A surface that mixes aliphatic and aromatic side chains with lysines, arginines and carboxylates poses a double problem: a binder has to cover the greasy parts without stranding a charge away from water. The site here, formed by strands and loops of an M23 family metallopeptidase from Desulfuromonadales, is of that kind, and the binder is a 126-residue nanobody.

Target sequence: MRGQVVRNFCTTGDNPCKGVEIATAPGTAVLASSAGKVIYSGDGIRGYGNLLIIKHDKEFFSVYGFNEKNLVKSGAFVSKGQKIALSGTPPGGGKARLHFEIRHGKQSVDPALYLP

Starting nanobody: DVQLVESGGGLVQAGGSLRVSCAASGRTSDIFRMGWFRQAPGKEREFVAAINLLLGTTYYADSVKGRFTISRDSAKNTVYLQMNSLKPEDTAVYYCAAGSRFSDRGVGLPGRYAYWGQGTQVTVSS

Computed backbone of the complex, before any changes:
Amino acid sequence: MRGQVVRNFCTTGDNPCKGVEIATAPGTAVLASSAGKVIYSGDGIRGYGNLLIIKHDKEFFSVYGFNEKNLVKSGAFVSKGQKIALSGTPPGGGKARLHFEIRHGKQSVDPALYLP
Amino acid sequence: DVQLVESGGGLVQAGGSLRVSCAASGRTSDIFRMGWFRQAPGKEREFVAAINLLLGTTYYADSVKGRFTISRDSAKNTVYLQMNSLKPEDTAVYYCAAGSRFSDRGVGLPGRYAYWGQGTQVTVSS
């Protein structure tokens, strides 16, 4: 999915961010950025709301937070571009958006470098 | 297999500070949670703190909130526990633990951690 970036990636400062946040209409389709295995689908991690995490090749992970509804379960394999969630709002409220991170190993990387 | 090695324990006066660390080695690619438990003589092992290694979220036992801080080196599989305002009741062997579970449910339960270090002694004198 596409939208206007409302929070950019950053690695330093007093308010560190781990990814980007992209404005969406509520319930917008969230698509897998690449093929992989869903290693987490749930709402059991504070600050992320409904959350998906997909493991890709070469120790890359993609993180999709603030979802209204997850459409895939842990253990599922997904294809690039597969609809995996409907976007929602942050747990603390606010306008609808997607929280998106990319990890290599356990380090955050700039997701803009891996967006189409 | 995963090996965990703790370091940094010692003797400290009440009100003082100490930093312990735990380095994980071996097949660590599926280790997503690390934490600290402690055990005083004659007591059961109790949860102290944990961190999700992928997402960075942290969890603390009520008895240490505001005094202890868990952190990690995101480039390495190393976690740290900064212990401030130490009290004699913090005296214990501190064990590093690691697991592959990703959910935060049961984060304080020892059975949710597959790997354990040998422990490092922390002694807080009055």

The structures are predictions, and every change in binding is computed from them rather than measured. Numbering runs sequentially along each chain, with no antibody scheme. Each design is made from the parent sequence, meaning the best one so far, and compared with it.

Changing Leu55 to Gly in the nanobody's CDR2 is predicted to hurt binding. The leucine lies against target Ile45, Tyr48, Ile53 and Val63 while its backbone hydrogen-bonds to target Lys18. Glycine presumably leaves that hydrophobic patch uncovered, and the design finds no reliable placement on the target.

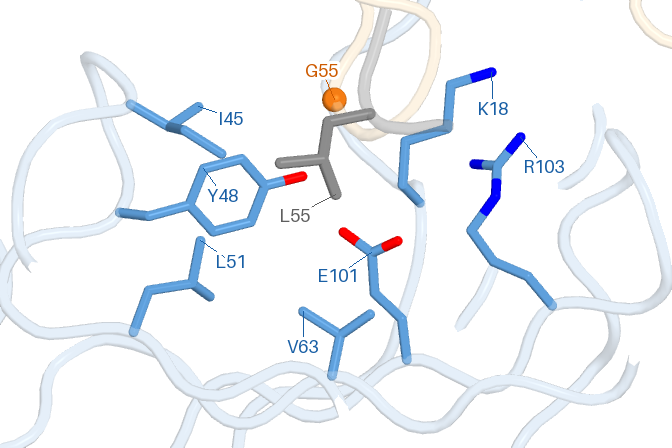
Leu55 to Gly, with the old side chain in gray, the new residue in orange and target residues, including Lys18, Ile45, Tyr48 and Val63, in blue. Each close-up shows one of several predicted models, with close polar atoms joined by dashes; a bond that most other predictions lack is treated as absent in the text.

The next design pairs Ile31 to Val in CDR1 with Leu53 to Ile in CDR2, and is modelled as a tighter binder than the parent sequence. Binder position 53 still rests on target Lys106, while position 31 loses its backbone hydrogen bond to that lysine and only grazes it. Elsewhere, binder Phe32 gains contact with target Ile39, and framework Ser74 with target Lys106. The loops may be settling differently, but neither substitution can be credited alone. Both are carried forward.

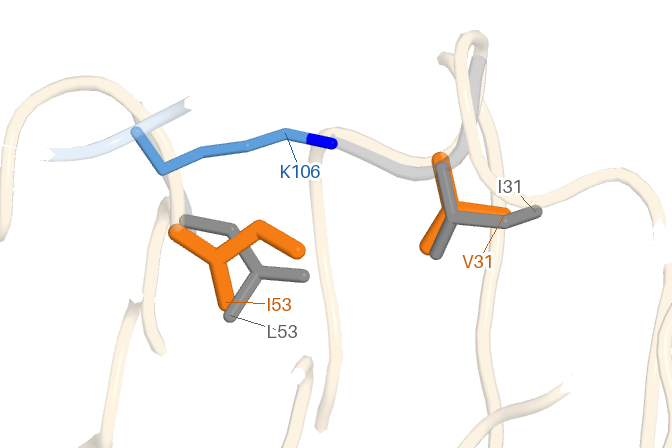
Leu53 to Ile and Ile31 to Val, with target Lys106.

Introduced together, Ser29 to Trp in CDR1 and Asn52 to Trp in CDR2 compromise the predicted affinity. The serine only brushes target Lys55, Glu59 and Lys106, and the asparagine target Ile45. Two indoles may be too bulky, but without a dependable model of the complex the fault cannot be assigned.

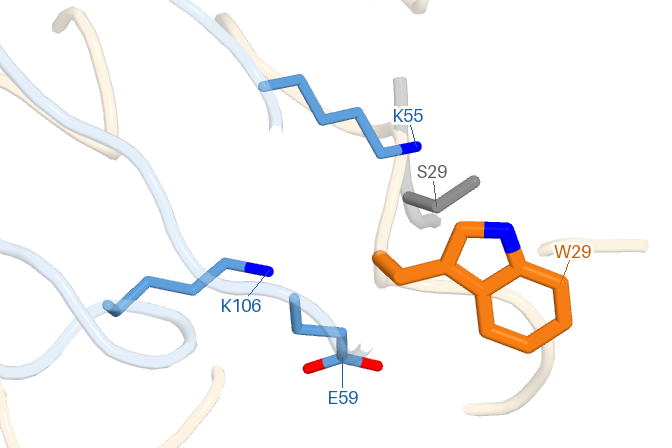
Ser29 to Trp, with target Lys55, Glu59 and Lys106.

The Leu55 to Thr substitution seems to hurt badly in the prediction, and leaves the binding geometry uncertain. Threonine is short, polar and branched at the beta carbon, so it probably cannot replace leucine among target Ile45, Tyr48, Ile53 and Val63. The contacts do not explain why it fares worse than glycine.

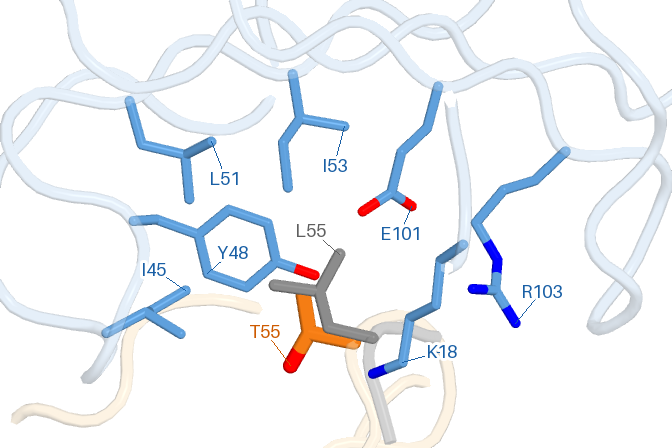
Leu55 to Thr, with target residues including Ile45, Tyr48 and Ile53.

With Ser29 to Gln and, in CDR2, Thr57 to Glu, the nanobody is expected to bind more loosely than the parent sequence. Both original residues are peripheral, the threonine just reaching target Ile45, Arg46 and Tyr48. A glutamate could in principle pair with that arginine, but no trustworthy arrangement emerges to support this, and either substitution may be responsible.

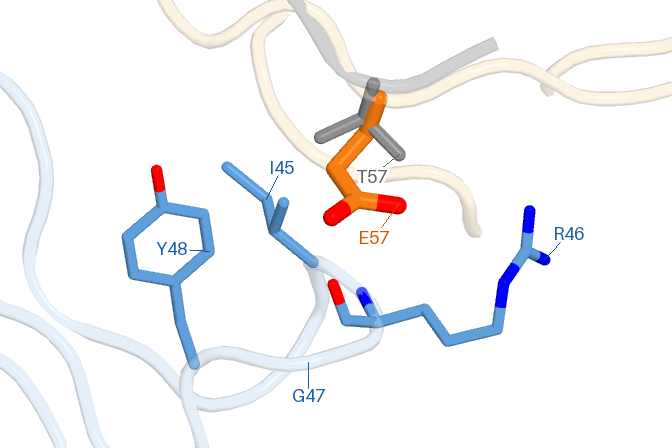
Thr57 to Glu, with target Ile45, Arg46, Gly47 and Tyr48.

Leu55 to Ile, combined with Asp104 to Asn in CDR3, gives a severely reduced computed affinity. In the parent sequence the aspartate lies against target Gly44 and Ile45 and hydrogen-bonds to the backbones of Gly44 and Arg46. Asparagine removes its charge, while isoleucine moves a branch on the side chain covering the hydrophobic patch. Either could matter, and the design cannot be placed with confidence.

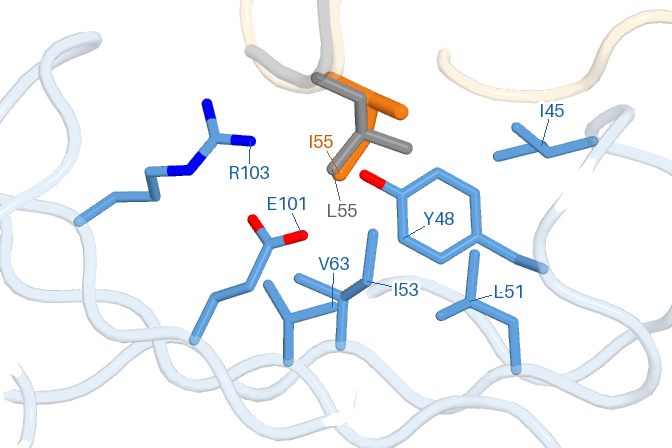
Leu55 to Ile, with target residues including Ile45, Tyr48, Ile53 and Val63.

The Phe102 to Leu change in CDR3 is predicted to help. Leucine keeps the ring's contacts with target Ile39, Tyr40 and Ile53 and gives up Ile45, while binder Asp30 gains a salt bridge to target Lys55. A smaller hydrophobe evidently suffices, and may let the nanobody seat itself better. Leu102 joins the parent sequence.

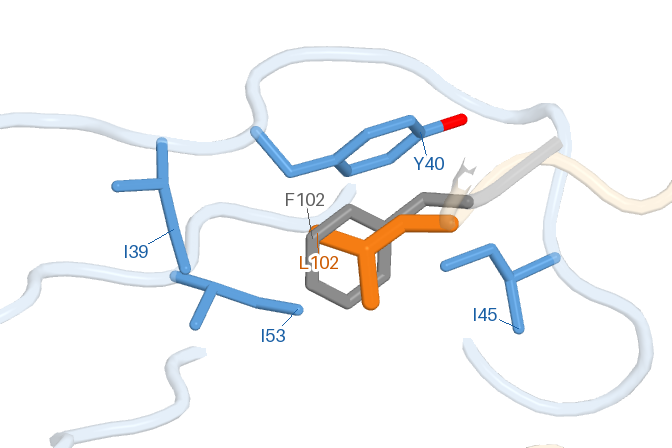
Phe102 to Leu, with target Ile39, Tyr40, Ile45 and Ile53.

Next comes Tyr59 to Gly in CDR2, and the resulting design is computed to bind more tightly. The tyrosine leans on target Arg46, whereas glycine makes no consistent contact. Binder Arg105 gains a salt bridge to target Asp43, although binder Asp104 loses its packing against target Gly44 and Ile45, and Ser74 parts from target Lys106. The new ion pair may outweigh these losses, but any such effect is indirect. Gly59 is kept.

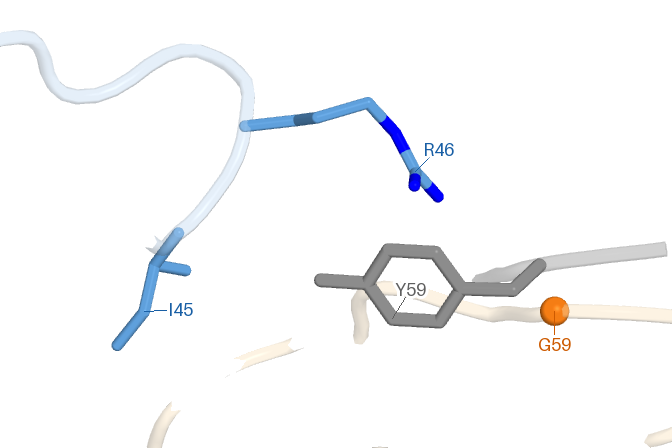
Tyr59 to Gly, with target Ile45 and Arg46.

Introduced into this parent sequence, Leu55 to Asp sharply lowers the predicted affinity. No convincing complex results, but in the old orientation a carboxylate would replace the leucine against target Ile45, Tyr48 and Ile53, probably at a heavy cost in desolvation.

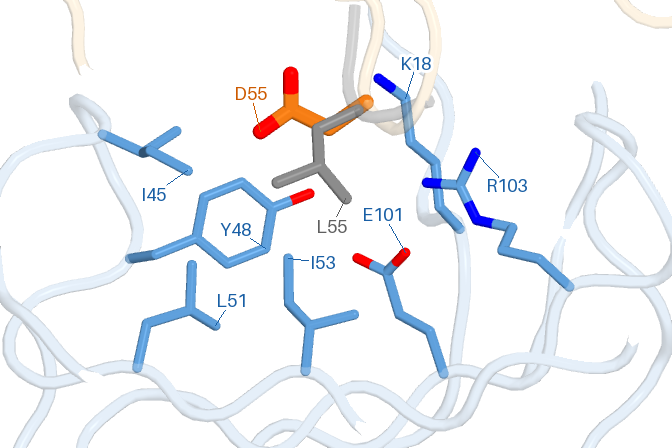
Leu55 to Asp, laid onto the earlier design's pose, with target residues including Lys18, Ile45, Tyr48 and Ile53.

Changing the neighbouring Leu54 to Arg is predicted to hurt greatly. This leucine touches target Ile53, Phe61, Arg103 and Lys106, and its backbone hydrogen-bonds to Arg103. The variant's position is unresolved, but arginine would likely spoil the nonpolar fit and bring a positive charge up against those basic residues.

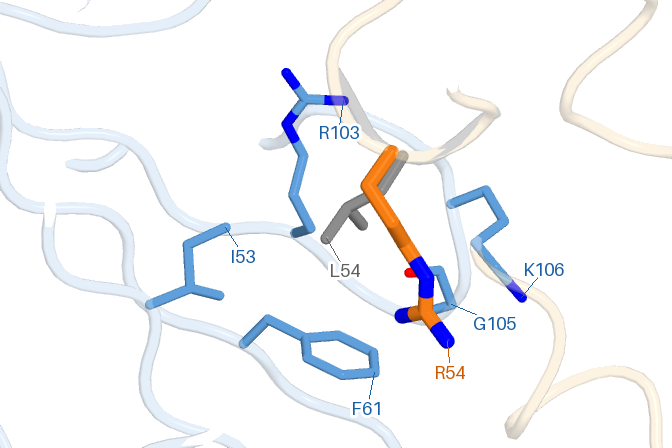
Leu54 to Arg, laid onto the earlier design's pose, with target residues including Ile53, Phe61, Arg103 and Lys106.

A design combining Thr57 to Ile with Ser103 to Lys in CDR3 is modelled as a far looser binder. In the parent sequence the threonine skims target Ile45 and Arg46, and the serine hydrogen-bonds to the backbone of target Gly44. The double variant has no well-defined docking, and by itself cannot separate the two effects.

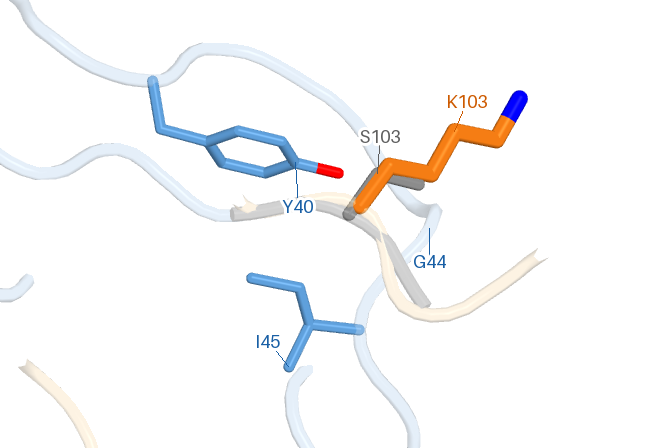
Ser103 to Lys in the double variant, with target Tyr40, Gly44 and Ile45.

On its own, Thr57 to Ile weakens the computed affinity. Isoleucine actually packs against target Arg46 and Tyr48, where threonine makes little contact, so the contacts do not explain the loss.

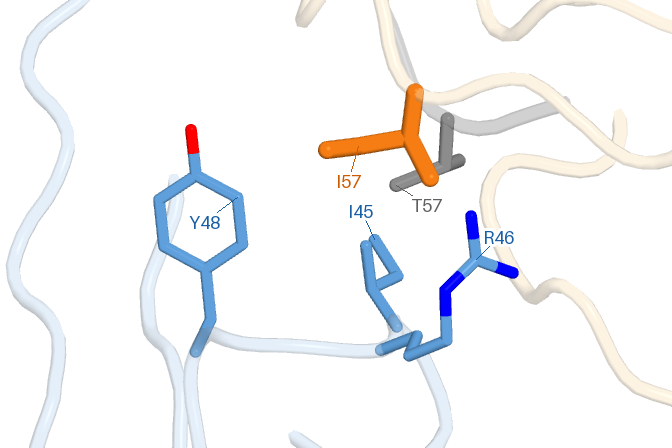
Thr57 to Ile, with target Ile45, Arg46 and Tyr48.

Ser103 to Lys alone is also predicted to hurt. Lysine rests against target Gly44 without the serine's hydrogen bond, and the bridge from binder Arg105 to target Asp43 disappears. Renewed packing of binder Ser74 on target Lys106, and of binder Asp104 on target Ile45, apparently cannot compensate. Each half of the earlier pair thus costs something, though less than both together, and neither is kept.

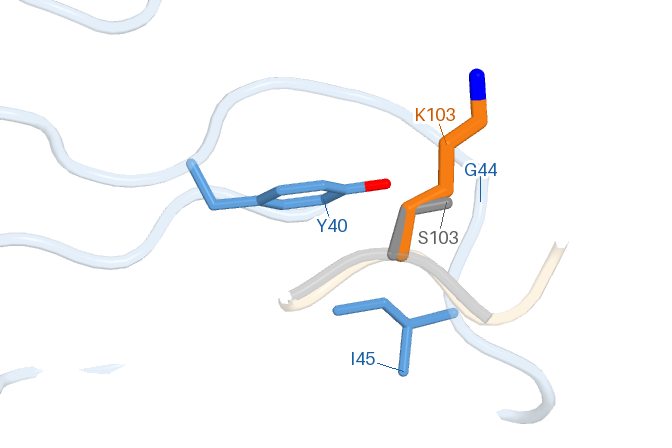
Ser103 to Lys alone, with target Tyr40, Gly44 and Ile45.

With Ser29 to Leu, the design is expected to bind more tightly than the parent sequence. Where serine makes only glancing contact, leucine lies against target Glu59 and Phe61, and its backbone hydrogen-bonds to target Lys106. Binder Ser74 also returns to that lysine. The leucine plausibly extends the nonpolar cover over Phe61, and it is carried forward. Tryptophan and glutamine here came with other substitutions, so they offer no clean comparison.

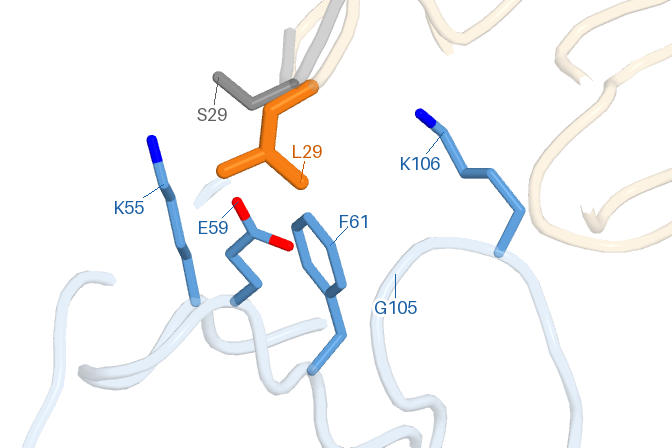
Ser29 to Leu, with target residues including Glu59, Phe61 and Lys106.

Introduced together, Thr57 to Trp and Ser103 to Trp severely compromise the predicted affinity. The small hydroxyl-bearing residues they replace sit beside the target loop from Gly44 to Tyr48. Indoles may crowd it and forfeit the serine's hydrogen bond, although no reliable structure shows this. Neither is retained.

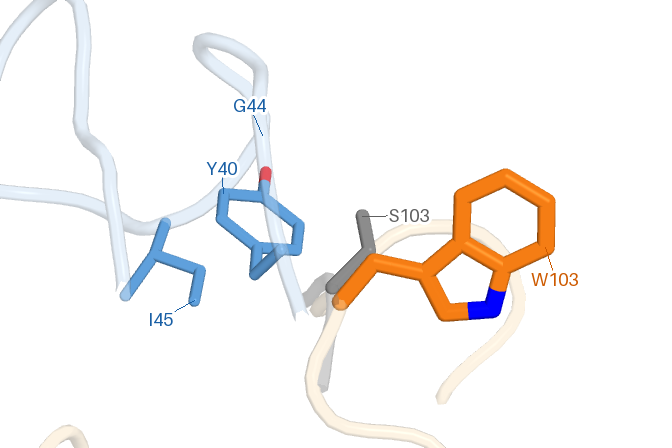
Ser103 to Trp, with target Tyr40, Gly44 and Ile45.

The best design overall carries Ser29 to Leu, Ile31 to Val, Leu53 to Ile, Tyr59 to Gly and Phe102 to Leu. It is predicted to bind far better than the starting nanobody, with moderate confidence in the modelled interface.

Final nanobody: DVQLVESGGGLVQAGGSLRVSCAASGRTLDVFRMGWFRQAPGKEREFVAAINILLGTTGYADSVKGRFTISRDSAKNTVYLQMNSLKPEDTAVYYCAAGSRLSDRGVGLPGRYAYWGQGTQVTVSS

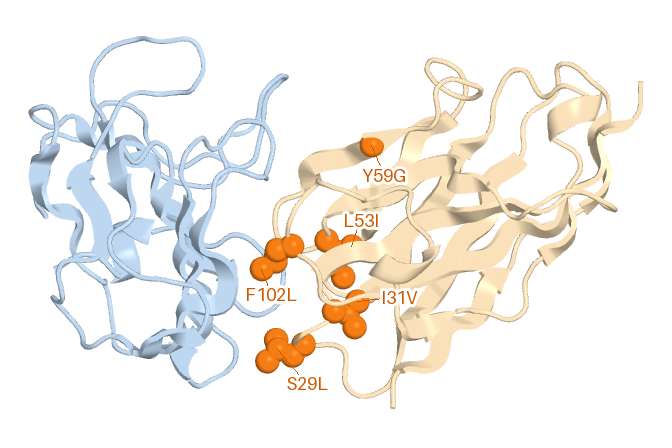
The whole final complex, with the target in pale blue, the binder in pale orange and side chains that differ from the start as orange spheres.

For this target, the predictions favor a hydrophobic centre built from binder Leu54 and Leu55, covering target Ile45, Tyr48, Ile53, Phe61 and Val63. Beside it, binder Phe32 and leucines at 29 and 102 spread the cover from target Phe61 to Ile39 and Tyr40. The rim is polar: the CDR1 backbone hydrogen-bonds to target Lys106, binder Ser103 and Asp104 hold the target backbone at Gly44 and Arg46, and binder Asp30 and Arg105 pair with target Lys55 and Asp43 respectively.

Facing the target's Gly44 to Tyr48 loop, the predictions prefer modest binder residues: Thr57, Gly59 and Ser103. They disfavor charge at binder position 54 or 55, a shorter side chain at 55, and added bulk at 57 or 103, even where that bulk makes new contact.